The starting design is an 84-residue helical minibinder, and its target is a bacterial SnoaL-like domain-containing protein. Every structure and binding outcome here is computed, with nothing measured at the bench.

Target: MTKSEIAKAFSNGEFEKTYDFIAENAEWIVIEEDKFTGKQAIIDNCEKVGSYFKSVTTDFKTLNTIADGNIVVINGTAEFLRDGKRISFVSACDVYEFNDQDNIKTVTSYCIQSK

Starting binder: SERRRKMKELVEEFYREVDKYQGKLKFQQLADLYHIFHKAAEKGSSPEELEKKLREFIEKYNFKDEEIKALMRRLLEMIRRAEQ

Modelled complex:
């Protein structure tokens, strides 16, 4: 998988495809919410977030992918529905930094929930 | 199994109660909470096991918002009724 493919998969909740590409000392920073240090902590949070995605109907859309060197930015949205009715909508910007081995070193997530 | 079916039904009620509060809980709090529900339904947890996990969640976040505290009390009461 390319750096952009890894980032897009992670941002769209396809977490398991990305596990082999997470550095052991990686960090996932969810701005204003939490920080997960180390590969296992990131995977553990992926399982929690994945549980939310599985509990509802989820529709992810990638709006922009911007790549420059070891940085990839995924701008997108997530719509969450139950019984055909929107319960939540999130606008997101995820910033990925990759190391020299093309593994995720840092994910910084900016998530804004709206109606 | 009967236990798994009953736990799935309880969890579905929990999802519908918590859905009303999406804008009042942070996303990571929702992720933690829905993970507790998902695992309980998947494993067919006992009401006692679910109550333990929910109380740990409540302690972890120490909610100050009265509306959220009332939600947590309602979820705990729903579990207690299921134990009977």
């Amino acid at each position: 998988m390319t750096k952009s493919e890894i980032a897009k998969a992670f941002s769209n909740g396809e977490f398991e495809k990305t596990y082999d590409f997470i550095a052991e000392n990686a960090e996932w920073i969810v701005i204003e919410e939490d920080k997960f240090t180390g590969k296992q902590a990131i995977i553990d949070n992926c399982e929690k977030v994945g549980s939310y995605f599985k509990s509802v109907t989820t529709d992810f859309k990638t709006l922009n992918t911007i790549a420059d060197g070891n940085i990839v930015v995924i701008n997108g949205t997530a719509e969450f529905l139950r019984d055909g009715k929107r319960i939540s909508f999130v606008s997101a910007c995820d910033v990925y930094e990759f190391n020299d081995q093309d593994n995720i070193k840092t994910v910084t997530s900016y998530c804004i929930q709206s109606k | 199994s009967e236990r798994r079916r009953k736990m799935k039904e309880l969890v579905e009620e929990f999802y519908r109660e918590v859905d009303k509060y999406q804008g009042k809980l942070k996303f990571q709090q929702l992720a933690d909470l829905y993970h507790i529900f998902h695992k309980a339904a998947e494993k067919g947890s006992s009401p006692e096991e679910l109550e333990k996990k929910l109380r740990e969640f409540i302690e972890k976040y120490n909610f100050k918002d009265e509306e959220i505290k009332a939600l947590m009390r309602r979820l705990l009461e729903m579990i207690r009724r299921a134990e009977q």

The binder's second helix lies along the target helix carrying K48, V49, S51 and Y52, and its first residues hydrogen-bond through their backbone to target E33. The first helix reaches across to the target's strand residues R82, I87 and S88. Each step mutates the parent, meaning the best binder so far.

Step 1 is D32→P/H38→S. Binder D32 forms a salt bridge with target K48, and H38 rests on target S51. Under this pair, the predicted interface becomes neither clearly stronger nor weaker, so the parent stays. Both replacements only graze those partners, suggesting that neither original contact is essential.

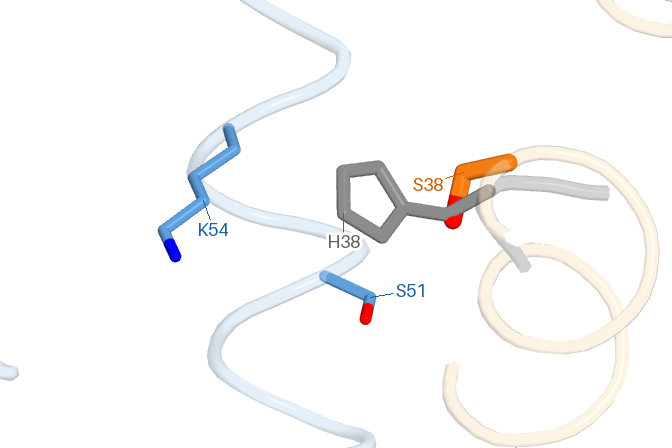
H38→S beside target S51 and K54, with the old side chain gray, the new one orange and target residues blue. Throughout, dashed lines are the polar contacts of just the one model drawn; the text follows the consensus of the predictions, so the two can differ.

Step 2, F27→V/Y34→F, changes two aromatics: F27 covers target V49, Y52 and F53, while Y34 meets target Y52 and S55. The variant shows greatly reduced predicted binding. V27 moves its backbone hydrogen bond from target E33 to Q113, and F34 loses target S55. The trimmed side chains may let the helix settle differently.

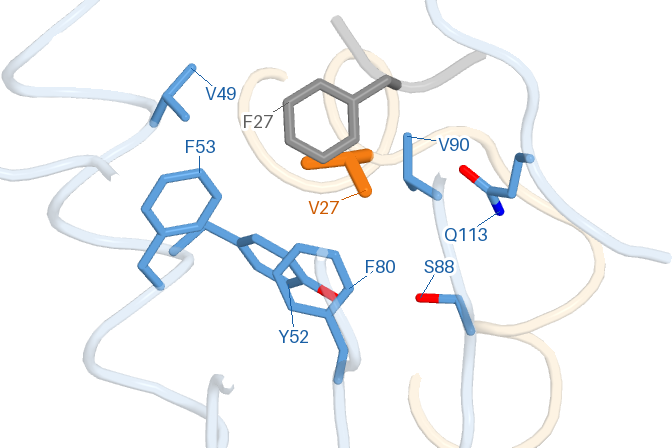
F27→V among target V49, Y52, F53, F80 and Q113.

Step 3 is G23→T, at a first-helix glycine that brushes target Q113. The result is a predicted affinity gain, and this becomes the parent. T23 only skims target Q113, S114 and K115, so contacts explain little. Threonine may steady a backbone that glycine leaves flexible.

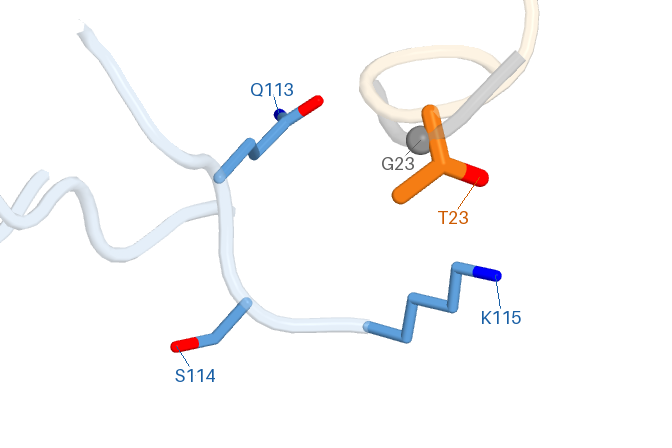
G23→T near target Q113, S114 and K115.

Step 4 is Q22→P/H35→F. Q22 hydrogen-bonds to target Y52 and, through its backbone, Q113; H35 hydrogen-bonds to target S51. Owing to these mutations, the modelled complex weakens sharply. All those bonds vanish, though F35 still leans on target K48 and S51. Lost polar pairing and a proline-distorted helix could both contribute.

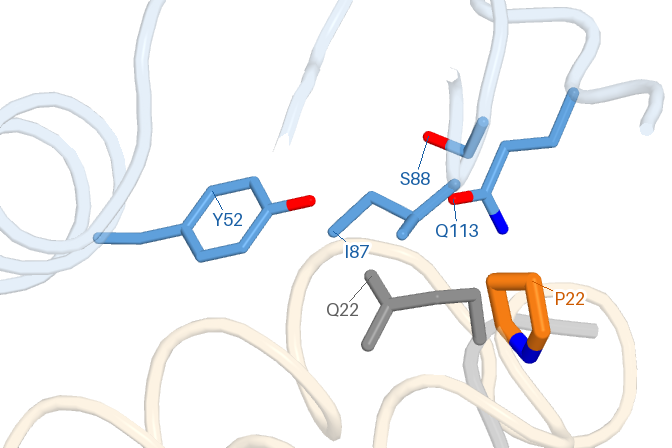
Q22→P with target Y52, I87, S88 and Q113.

Step 5, H35→T, changes only the histidine, which lies against target E47, K48 and S51. The effect on predicted binding is strongly detrimental. T35 bonds to the backbone of target K48 but gives up the E47 contact and the S51 hydrogen bond. Polarity alone seems insufficient without histidine's reach and shape.

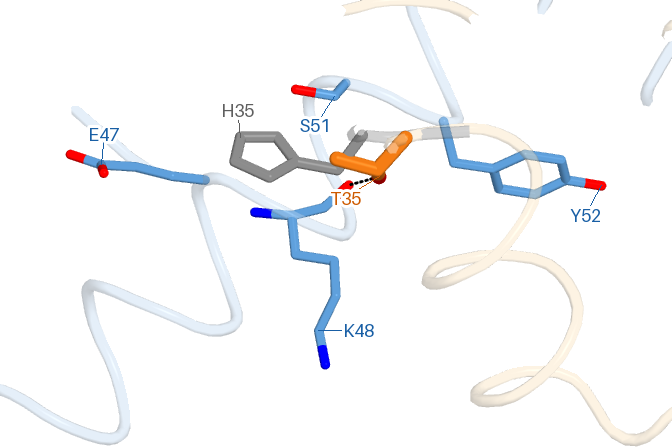
H35→T against target E47, K48, S51 and Y52.

Step 6 is E12→V/D19→P. E12 hardly reaches target R82, whereas D19 forms a salt bridge with it. Under these mutations, the computed interface becomes much weaker. V12 has no lasting partner, and P19 retains only target I87. Removing negative charge near the arginine is a likely cost, as is placing proline in a helix.

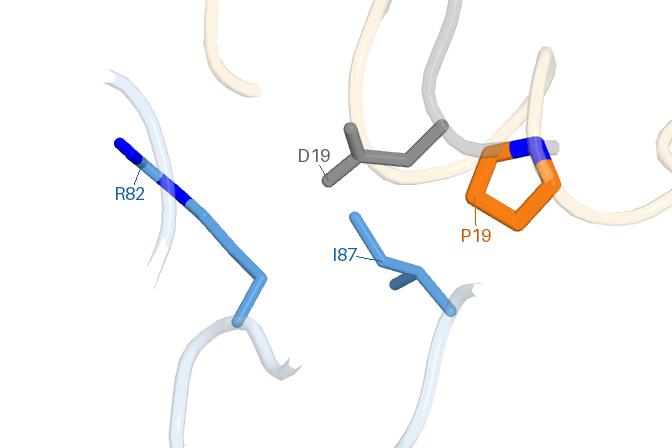
D19→P beside target R82 and I87.

Step 7 is Y15→Q/Q28→D. Y15 lies on target S55 and R82, while Q28 touches target E33 and F36 and hydrogen-bonds to N45. This variant shows far poorer predicted binding. Q15 finds a hydrogen bond to target R82, but D28 sits near the target's acidic E33 and D34. Repulsion probably compounds the lost packing.

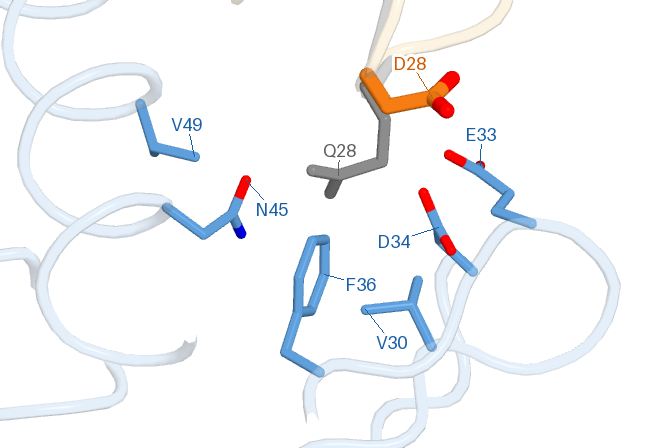
Q28→D among target E33, D34, F36 and N45.

Step 8, F27→N/H35→Y, replaces the ring on target V49 and Y52 and the histidine bonded to target S51. It brings a large predicted affinity loss. N27 turns to hydrogen-bond with target E33, and Y35 keeps its neighbours without the hydrogen bond. A new polar contact apparently cannot repay what both positions surrender.

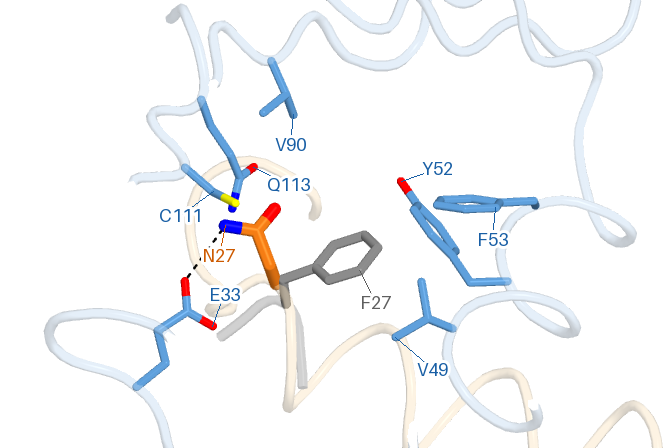
F27→N with target E33, V49, Y52 and F53.

Step 9 is A31→F/H35→F, changing the small alanine against target K48 and V49 along with the histidine at target S51. Owing to the pair, the modelled complex weakens. F31 takes over target V49 and Y52, binder F27 shifts off them, and F35 lacks the bond to target S51. The rings at 27 and 31 seem to compete for one surface.

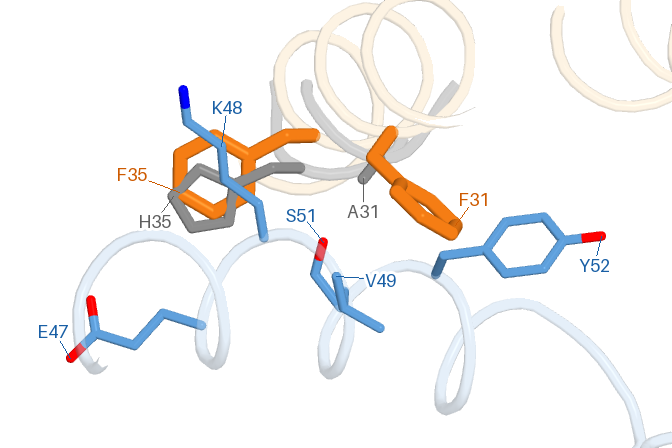
A31→F and H35→F along target E47, K48, V49, S51 and Y52.

Step 10, A31→R/Y34→Q, alters that alanine and the tyrosine on target Y52 and S55. The effect on computed binding is severely detrimental. The binder cannot be placed reliably, so there are no new contacts to interpret. A long, charged arginine may fit poorly where alanine sat.

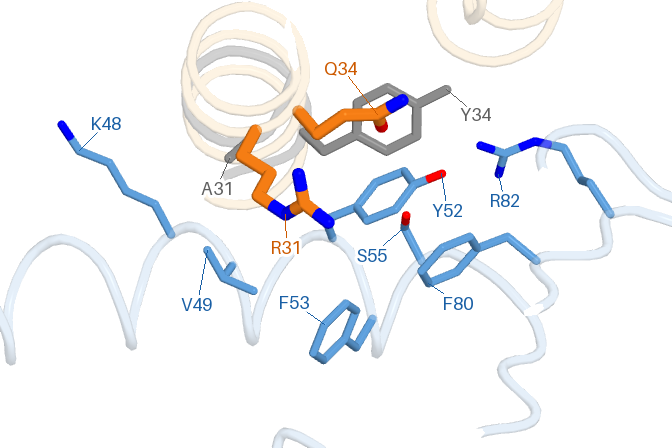
A31→R and Y34→Q with target K48, V49, Y52 and S55.

Step 11 is D32→E/H38→Y. D32 pairs with target K48, and H38 touches target S51 and K54. Under these mutations, the predicted interface becomes stronger, and both join T23 in the new parent. Binder E32 loses the salt bridge, while Y38 keeps histidine's partners. A broader ring or glutamate's greater helix preference might help, but neither mutation is tested alone.

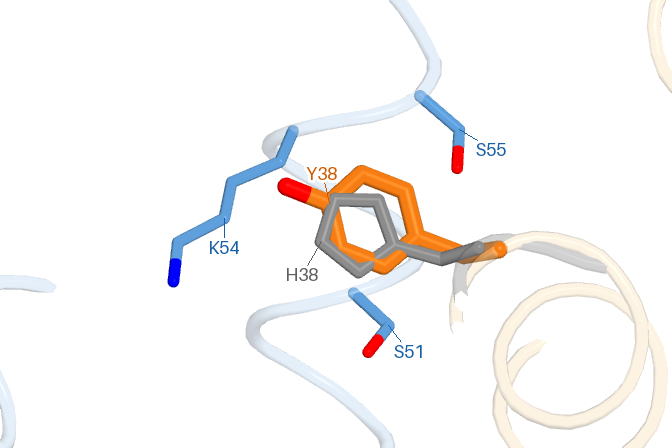
H38→Y beside target S51, K54 and S55.

Step 12 is L30→I/R55→L. L30 grazes target Y52, and binder R55, on the third helix, has no stable target contact. The variant shows reduced predicted binding. I30 now presses on target Y52 and L55 stays out of the interface, but target S55 loses its hydrogen bond to binder Y15 and its packing with binder Y34. Branched isoleucine may nudge the helix, or losing arginine may affect the fold.

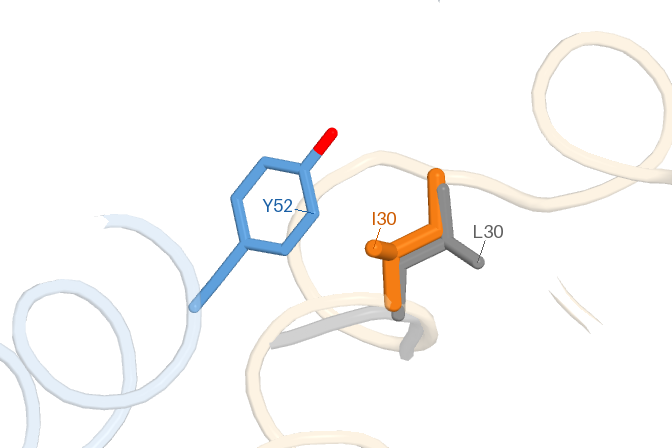
L30→I next to target Y52.

Step 13 is D19→Q/Q28→N. D19 pairs with target R82, while Q28 spans target V30, E33 and F36 and bonds to N45. The outcome is a steep loss of predicted affinity. Q19 trades the salt bridge for a hydrogen bond, although binder E12 picks up the charge pairing. N28 keeps only its backbone bond to target E33, suggesting that the shorter amide cannot reach far enough.

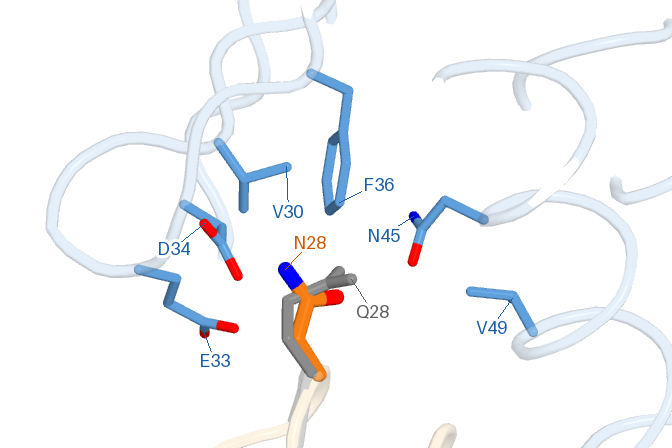
Q28→N among target V30, E33, F36 and N45.

Step 14, Q22→L, isolates the glutamine that bonds to target Y52 and rests on I87 and S88. Owing to this mutation, the modelled complex weakens greatly. Leucine holds target I87, S88 and the backbone bond to Q113, but loses Y52. That points to the amide's hydrogen bond as the valuable feature.

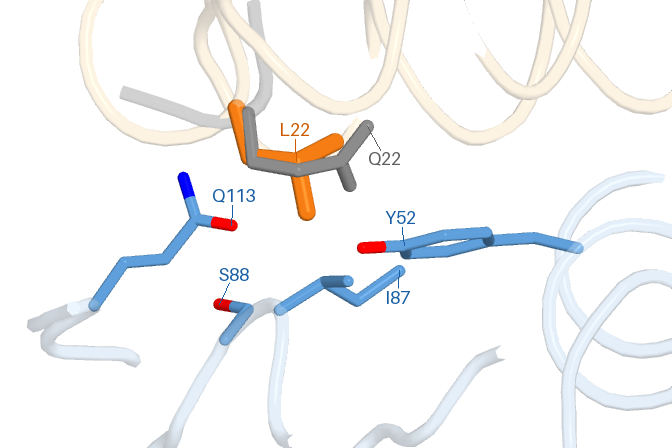
Q22→L with target Y52, I87, S88 and Q113.

Step 15 is F27→Y/Q28→I, at the ring on target V49 and Y52 and the glutamine bonded to target N45. The effect on predicted binding is highly unfavorable. Both backbone bonds to target E33 survive, but Y27 leaves the hydrophobic patch, and I28 packs against the target strand without bonding to N45. The patch may have no room for a hydroxyl, and isoleucine offers no polar tip.

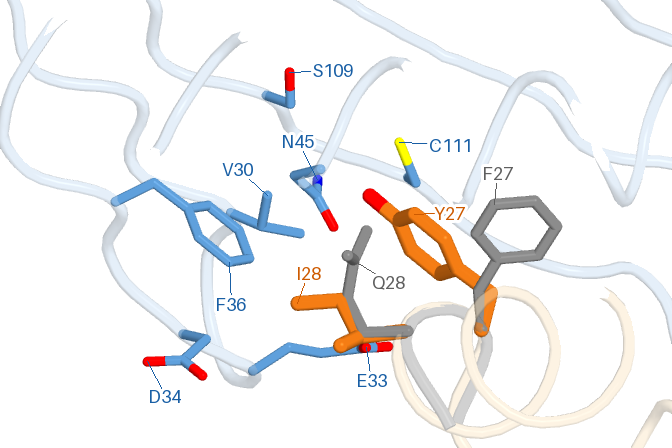
F27→Y and Q28→I near target V30, E33, D34, F36 and N45.

Step 16, Q28→H/Y34→I, changes that glutamine and the tyrosine covering target Y52 and S55. The variant shows much lower predicted binding. H28 makes only a hydrogen bond to target E33, and I34 touches only target Y52. Each seems unable to span the surface its predecessor covered.

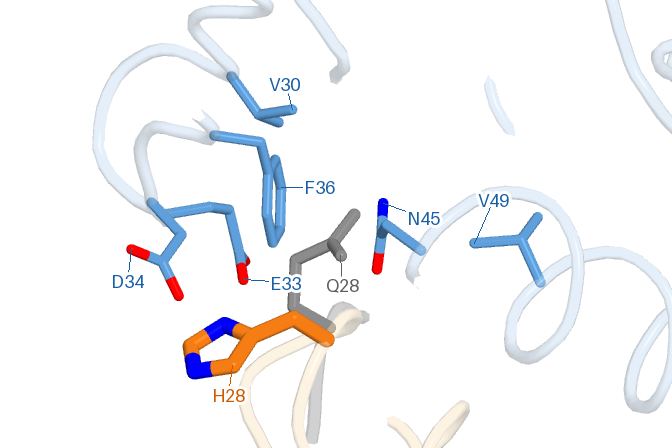
Q28→H among target V30, E33, F36 and N45.

Step 17, T23→G, restores glycine where threonine skims target Q113 and S114. It gives a large predicted affinity loss. G23 still brushes target Q113, while farther away the binder's Y15 hydrogen bond and Y34 packing to target S55 disappear. This fits an indirect role for threonine in holding the helices in place.

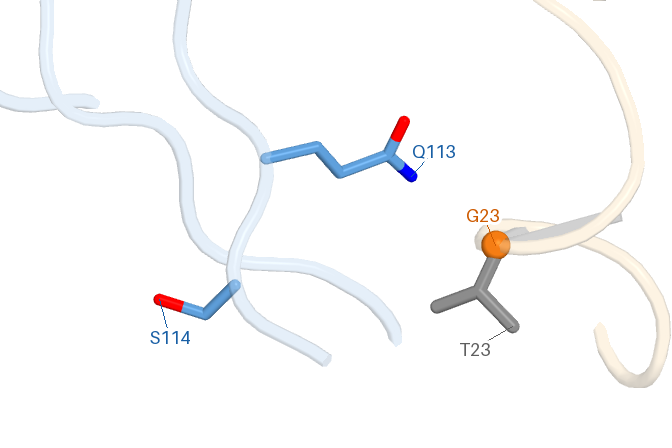
T23→G near target Q113 and S114.

The best design is therefore the one from step 11, carrying G23→T/D32→E/H38→Y. It is predicted to bind far better than the start, with a confidently modelled interface.

Final binder: SERRRKMKELVEEFYREVDKYQTKLKFQQLAELYHIFYKAAEKGSSPEELEKKLREFIEKYNFKDEEIKALMRRLLEMIRRAEQ

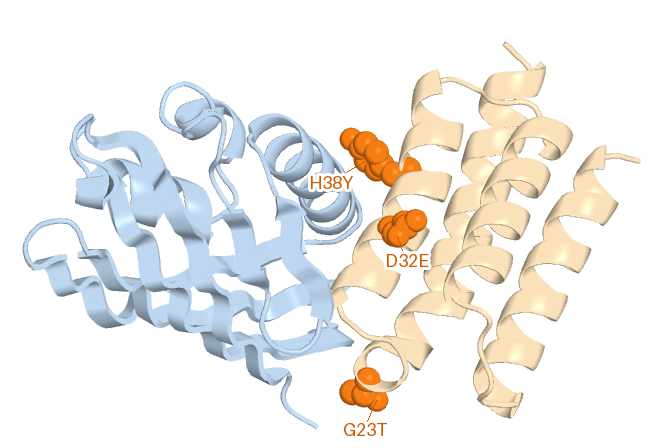
The final complex, with the target pale blue, the binder pale orange and the side chains changed by G23→T/D32→E/H38→Y as orange spheres.

Against this target, the predictions favor a hydrophobic centre: phenylalanine at binder position 27 on target V49 and Y52, a small alanine at 31 beside it, and tyrosine at 34 across target Y52 and S55. Around it they favor polar side chains of matching reach, with Q22 bonding to target Y52, Q28 to target N45, H35 to target S51 and D19 to target R82. Threonine is preferred over glycine at 23, and glutamate at 32 with tyrosine at 38 helps as a pair. The evidence is cleanest at 22, 23 and 35, which were mutated alone. The predictions argue against proline in the first helix's contact face, bulk at 31, negative charge beside target E33 and D34, and swaps that keep some packing but sacrifice a well-placed hydrogen bond.